Researcher: The target is a DUF4178 domain-containing protein from Bacillales: MSIWKRVSSILRSQKEQPPEQASNPVEDTMVGDIVNVDLEEYIVSGKQMYFDRGFPPHRIAYYLQNGNTISCLLIEKGRTYESFICQFVEGALDSPNDVPTSLEVNGGITYTLESQRSDLVRTEGRTDFRGSEEVMLWRYFGPDGQYFFLQWQDGKFVAMEGEKTPVGQIKFMKGNR

The starting minibinder is: SKPVTAHDIAFQQQRLQFLKDMYQEVADAEIDDGSDEAVARKKRRKQKLTNFIESIGREIEAMKAQYAAQQ

A model of the two together, with the target as the first chain:
Amino acid sequence: MSIWKRVSSILRSQKEQPPEQASNPVEDTMVGDIVNVDLEEYIVSGKQMYFDRGFPPHRIAYYLQNGNTISCLLIEKGRTYESFICQFVEGALDSPNDVPTSLEVNGGITYTLESQRSDLVRTEGRTDFRGSEEVMLWRYFGPDGQYFFLQWQDGKFVAMEGEKTPVGQIKFMKGNR
Amino acid sequence: SKPVTAHDIAFQQQRLQFLKDMYQEVADAEIDDGSDEAVARKKRRKQKLTNFIESIGREIEAMKAQYAAQQ
């Protein structure tokens, strides 16, 4: 602790407002903010919020940039938060009618359809979908905390393979704004 | 290069505190089974955070020197 000297009063800015800390950073984090996932630092490059019937969002996708790599932090809100660190995967599906109830990915990992829904999205920054329009969503359950997420809007599929991650391993910080 | 503002320094100080809080959380976390693997993992995570904290600390000192020179 003593090796972490705090530097001092001359450089302390007087802020007319308190530091902007989101009241609920899991949901209120913005494009340009910092997210640390298991000690890896990312900048939020995009945000998608998913609404069922105009209520608080039940799913939030944070697009996380570290250099040239884009990952997705997916948050599903139920009684508690479920959070997933996802990587985008390429697929060859042609139509939402071809979405299977069971699928295999990379070396025989089998995913089973857990839920399907359609929601309106609101978007900020660099994302995959048009805001204020519906996105079809499929959530698949796999082994060892692995999940598969498929999304579709207007001819575009976006697929992600995610690992369920304890929310406590995810830290949010306001960016330099 | 651009001038350093007091706001820029304050942001990095907040980032430093953010990293220190994460370090304390990792340091205080209980090790599930006490295995050599779990102990080694905790040690690596603490070292990684220490490296980030030291790097940001050096950056803050450089920014303060630049800020003082601009006055």

All structures here are predicted, and every binding outcome is computed from them rather than measured.

Binder Y23, in helix 1, has no steady contact with the target. What does Y23F do to predicted affinity?

Modeller: Nothing meaningful, so Y23 stays. F23 finds no lasting partner either, which suggests the hydroxyl matters little here.

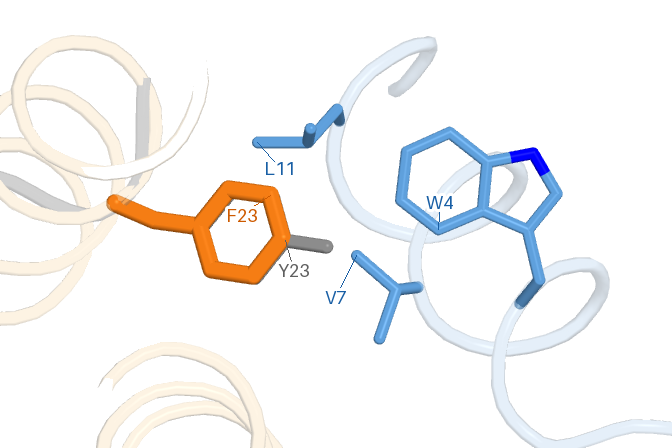
Y23F near target W4, V7 and L11, with the old side chain gray, the new one orange and target residues blue. These views use one predicted model apiece and draw its polar contacts as dashes; some don't hold up in repeat predictions, and the text doesn't count them.

Researcher: Binder R15, in helix 1, forms a salt bridge with target E41 and rests against M173. How would you summarise R15E?

Modeller: Greatly reduced predicted binding, so R15 stays. The variant has no reliable placement on the target. Reversing the charge probably turns attraction to E41 into repulsion.

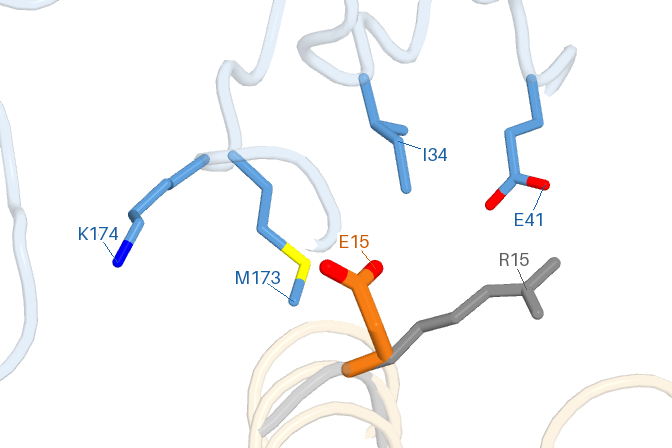
R15E beside target I34, E41, M173 and K174.

Researcher: Binder Y67, in helix 2, makes no stable target contact. Is Y67V expected to bind more poorly than the best design so far?

Modeller: No, predicted binding is comparable, and the mutation is not kept. The pose shifts, but valine also stays out of the interface.

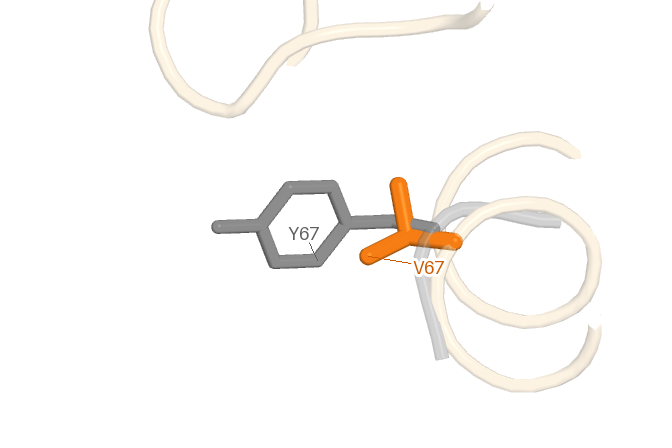
Y67V, with no target residue close enough to draw.

Researcher: In helix 2, binder K48 touches target L39 and pairs with E40, while binder I53 has no steady target partner. Is K48G with I53V worth synthesizing for tighter binding?

Modeller: No, it is predicted to bind far worse, and both are dropped. No dependable pose emerges. Glycine removes the salt bridge and may loosen the helix, though this variant cannot separate the two mutations.

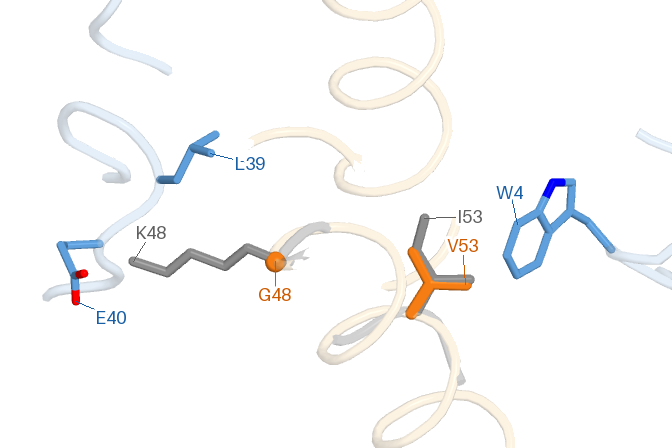
K48G and I53V with target W4, L39 and E40.

Researcher: Neither K20, in binder helix 1, nor Y67 holds a target contact. What does K20Y with Y67I do to modelled affinity?

Modeller: It holds steady, so neither is adopted. In a shifted pose, binder Y20 lies against target W4 and L11, binder Q13 meets target I10, and binder L16 meets target V7 and L11. I67 remains unengaged. The added contacts bring no clear predicted benefit.

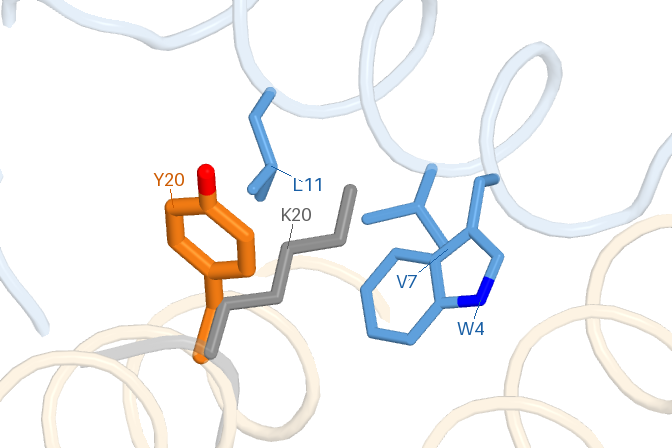
K20Y beside target W4, V7 and L11.

Researcher: Binder R45, in helix 2, forms a salt bridge with target D38 and leans on L39. What follows from combining R45W with Y67Q, away from the interface?

Modeller: Predicted binding falls sharply, and neither is kept. The pose becomes uncertain. Since other changes at position 67 are tolerated, the likelier cause is bulky, neutral tryptophan replacing the charge that pairs with D38.

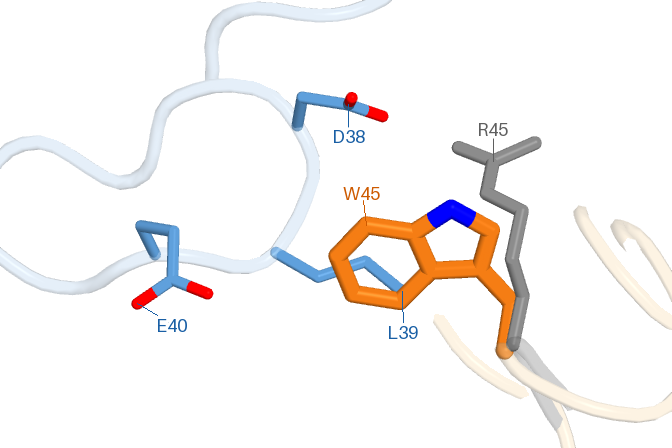
R45W beside target D38, L39 and E40.

Researcher: K48I alone replaces the binder lysine that meets target L39 and E40. Is it expected to bind more poorly?

Modeller: Yes, far more poorly, so K48 stays. There is no trustworthy pose. Isoleucine could offer L39 a hydrophobic surface but cannot pair with E40. Losing that charge pair may explain both this result and the glycine variant.

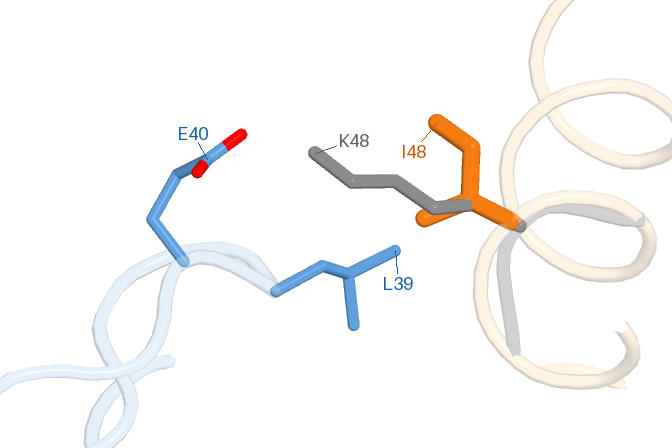
K48I beside target L39 and E40.

Researcher: Binder Q14, in helix 1, only grazes target P19 and M173. Is Q14R worth making for tighter binding?

Modeller: Likely yes. Predicted binding improves, making this the best design so far. The pose shifts, and R14 lies along target M173 and hydrogen-bonds to the backbone of K174 and G175. Arginine's length and multiple donors probably let it reach carbonyls in that loop that glutamine misses.

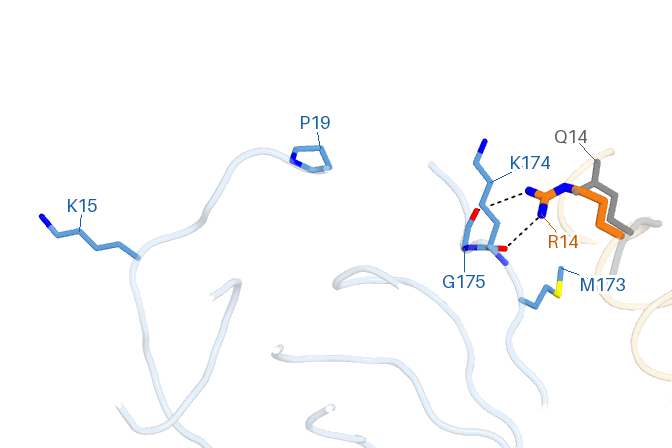
Q14R with target P19, M173, K174 and G175.

Researcher: With R14 now holding that loop, and binder E25 in helix 1 paired with target K171, what does R14Y plus E25Y do to predicted affinity?

Modeller: It lowers it greatly, and both are discarded. No reliable complex emerges. Tyrosines would remove the salt bridge and probably the backbone hydrogen bonds, and either loss could be responsible.

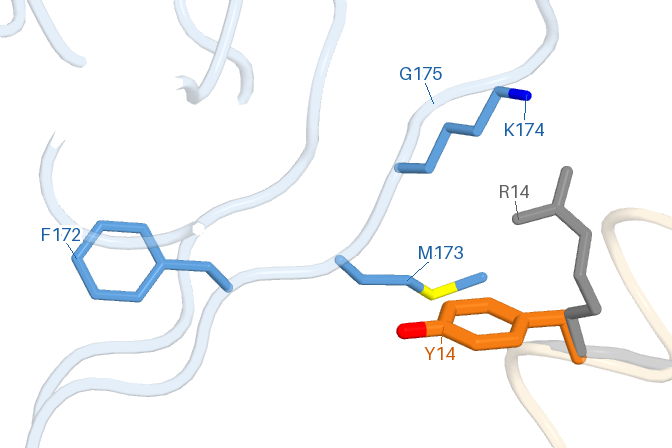
R14Y beside target F172, M173, K174 and G175.

Researcher: How would you summarise E25R, which changes only the binder's salt-bridge partner for target K171?

Modeller: Much weaker predicted binding, so E25 stays. The binder's placement is unresolved, but arginine would put a positive charge beside the lysine, where repulsion is likely.

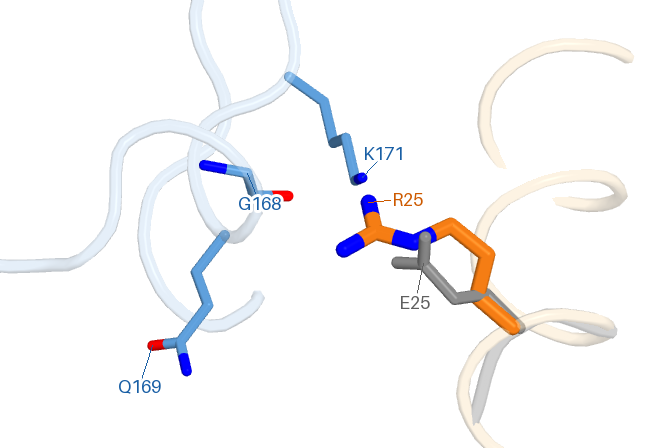
E25R near target G168, Q169 and K171.

Researcher: E25Y alone swaps that same partner of target K171 for a neutral ring. Is it predicted to bind more poorly than the best design so far?

Modeller: Yes, by a wide margin, and it is dropped. Again no pose is dependable. Losing the negative charge seems sufficient, even without repulsion. This mutation could also account for the double tyrosine result, leaving the effect of R14Y unknown.

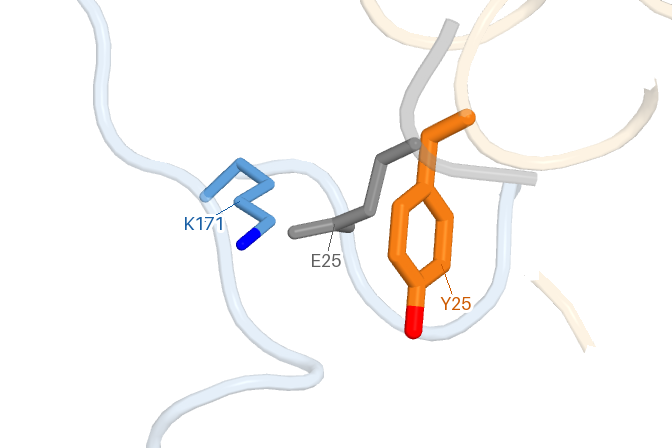
E25Y beside target K171.

Researcher: Binder F11, in helix 1, nestles against target I34, M173, G175 and N176, and binder L49, in helix 2, touches target L39. Is F11R with L49V worth synthesizing?

Modeller: No, it is expected to bind far worse, so neither carries forward. The pose is uncertain. A charged arginine probably suits the nonpolar I34 and M173 surface poorly, although L49V may contribute.

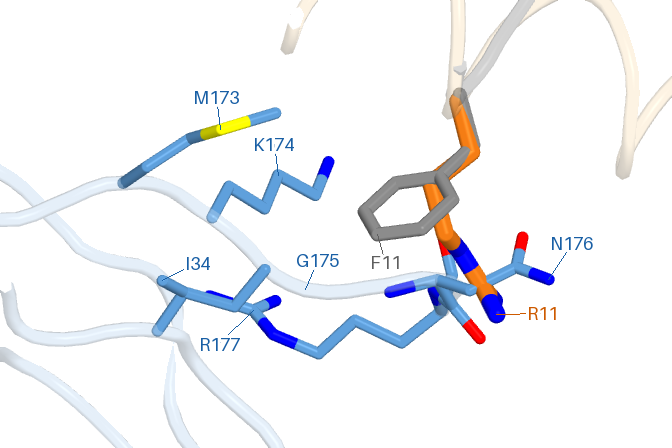
F11R with target I34, M173, G175 and N176.

Researcher: Binder R14 contacts target M173 and the backbone of K174 and G175. What does R14L do to computed affinity?

Modeller: It drops steeply, so R14 stays. No convincing pose remains. Leucine's side chain cannot donate hydrogen bonds, which suggests that hydrophobic contact with M173 is not enough here.

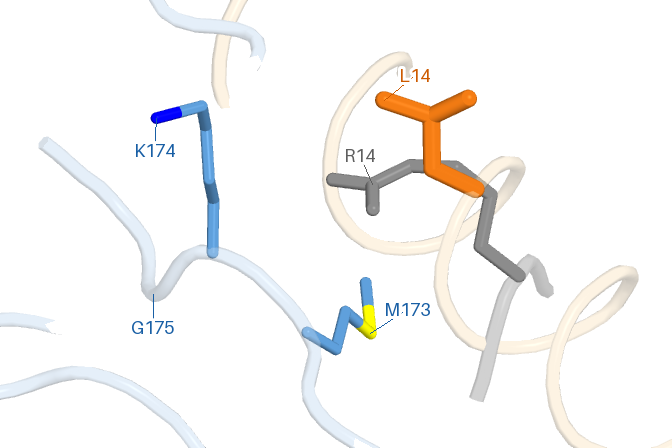
R14L beside target M173, K174 and G175.

Researcher: Binder F11 covers the target patch around I34 and M173, while binder F18, two turns along, lies against target N36, K171, F172 and M173. What is the consequence of F11H with F18M?

Modeller: Strongly reduced predicted binding, and both phenylalanines stay. The variant cannot be placed reliably. Histidine is more polar and methionine lacks a flat ring, so packing around M173 probably suffers, but their shares cannot be separated.

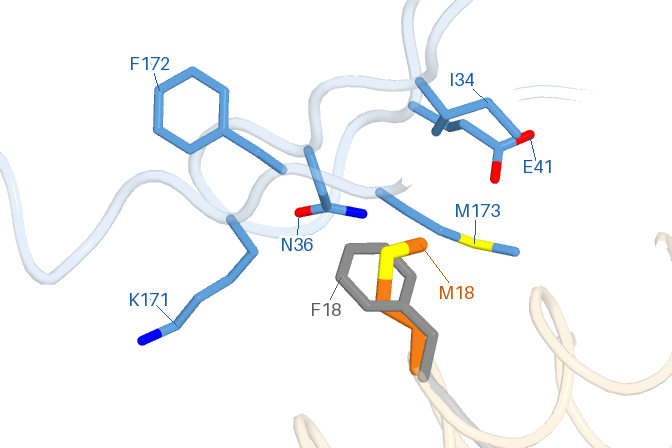
F18M with target N36, K171, F172 and M173.

Researcher: F11R with R15L changes the binder's ring on target I34 and M173 and its salt bridge to target E41. Should I expect poorer binding?

Modeller: Yes, far poorer in the prediction, so both are dropped. There is no clear pose. Lost aromatic packing and a lost charge pair are both plausible causes, and neither mutation is isolated.

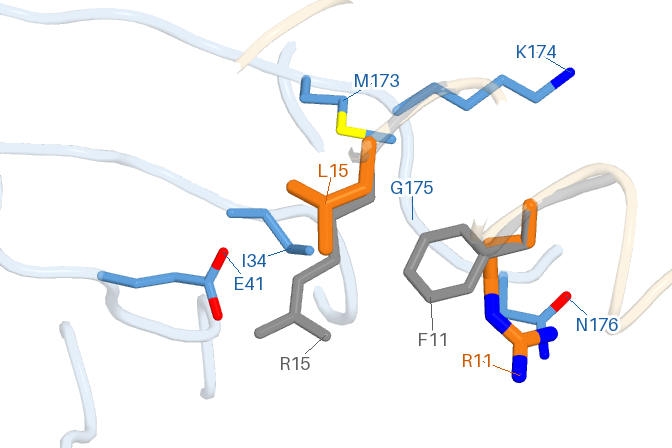
F11R and R15L with target I34, E41, M173 and N176.

Researcher: Binder M22, in helix 1, sits against target N36 and K171, and binder L49 against target L39. Is M22I with L49A worth making?

Modeller: Likely yes. Predicted binding is far stronger, and both join R14 in the best design so far. I22 keeps methionine's partners, while A49 has no steady target contact. Binder H7 gains a hydrogen bond to the backbone of target R177, and binder Y23 now touches target L39. Binder R14 loses its bond to target G175, and binder K48 its packing against L39.

A more rigid isoleucine or a smaller, helix-favoring alanine may help the binder settle. Neither can take the credit alone, and the contacts do not readily explain so large a gain.

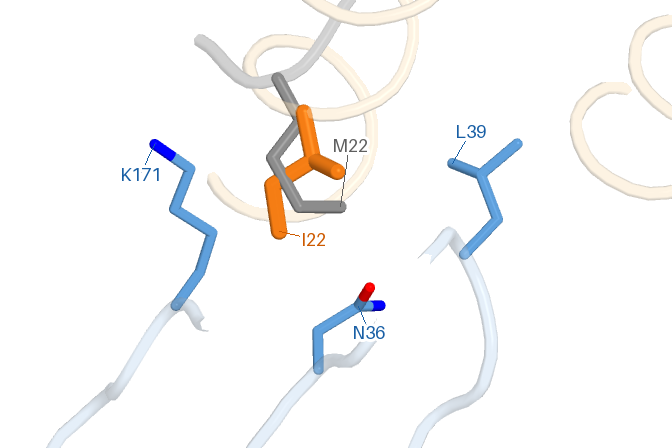
M22I beside target N36, L39 and K171.

Researcher: Binder L19, in helix 1, just brushes target N36. What does L19Y do to predicted affinity?

Modeller: It raises it, so Y19 is kept. The tyrosine hydrogen-bonds to target N36 and E41 and rests against E41. Its reach and hydroxyl probably suit this polar strand surface better than leucine does.

Elsewhere, binder R14 regains its bond to target G175, binder I22 reaches target L39, and binder R41 forms a salt bridge with target D38. Packing is lost between binder R15 and target I34, and between binder Y23 and target L39.

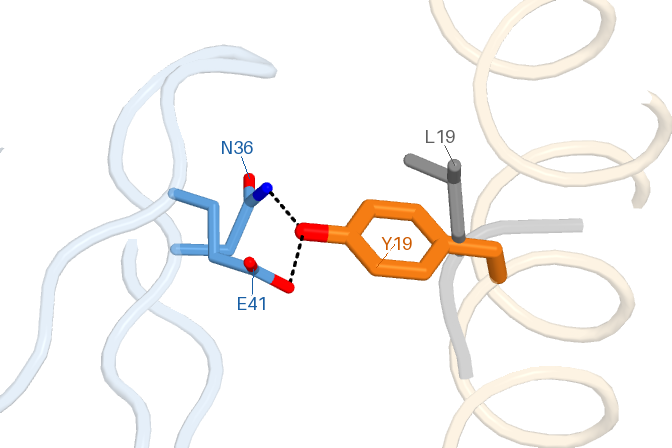
L19Y beside target N36 and E41.

Researcher: Which design ranks highest overall?

Modeller: The one carrying Q14R, L19Y, M22I and L49A. It is predicted to bind far better than the start, with a confidently modelled interface. Its sequence is: SKPVTAHDIAFQQRRLQFYKDIYQEVADAEIDDGSDEAVARKKRRKQKATNFIESIGREIEAMKAQYAAQQ

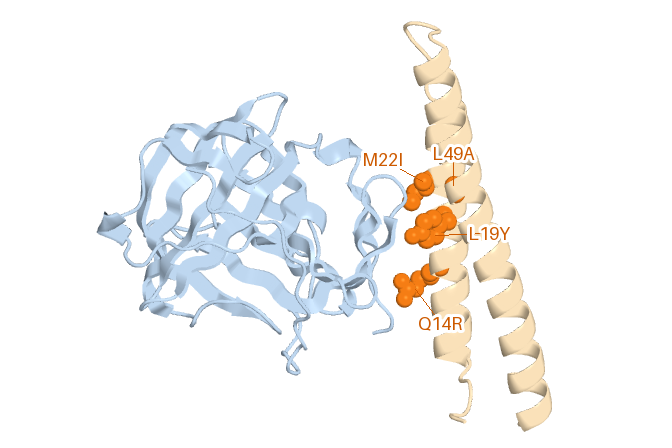
The final complex, with the target pale blue, the binder pale orange and side chains that differ from the start as orange spheres.

Researcher: What does this target want from a binder?

Modeller: The predictions favor a nonpolar center on binder helix 1, with F11 and F18 around target M173 and I22 against target N36, L39 and K171. Beside it they favor hydrogen bonding: binder R14 to the backbone of target K174 and G175, binder Y19 to target N36 and E41, and binder H7 and D8 to target N176.

They also favor matched charges. Binder R15 pairs with target E41, and binder E25 with target K171. On helix 2, R41 and R45 meet target D38, K48 meets target E40, and F52 adds packing against target E41. The roles of binder H7, D8, R41 and F52 rest on modelled contacts alone, and alanine at 49 is supported only together with I22.

The predictions argue against removing or reversing the charges at binder positions 15, 25, 45 and 48, putting leucine at 14, or replacing the central phenylalanines, although the evidence for 11, 18 and 45 comes from paired mutations. The changes at 20, 23 and 67 show little sign of affecting predicted binding.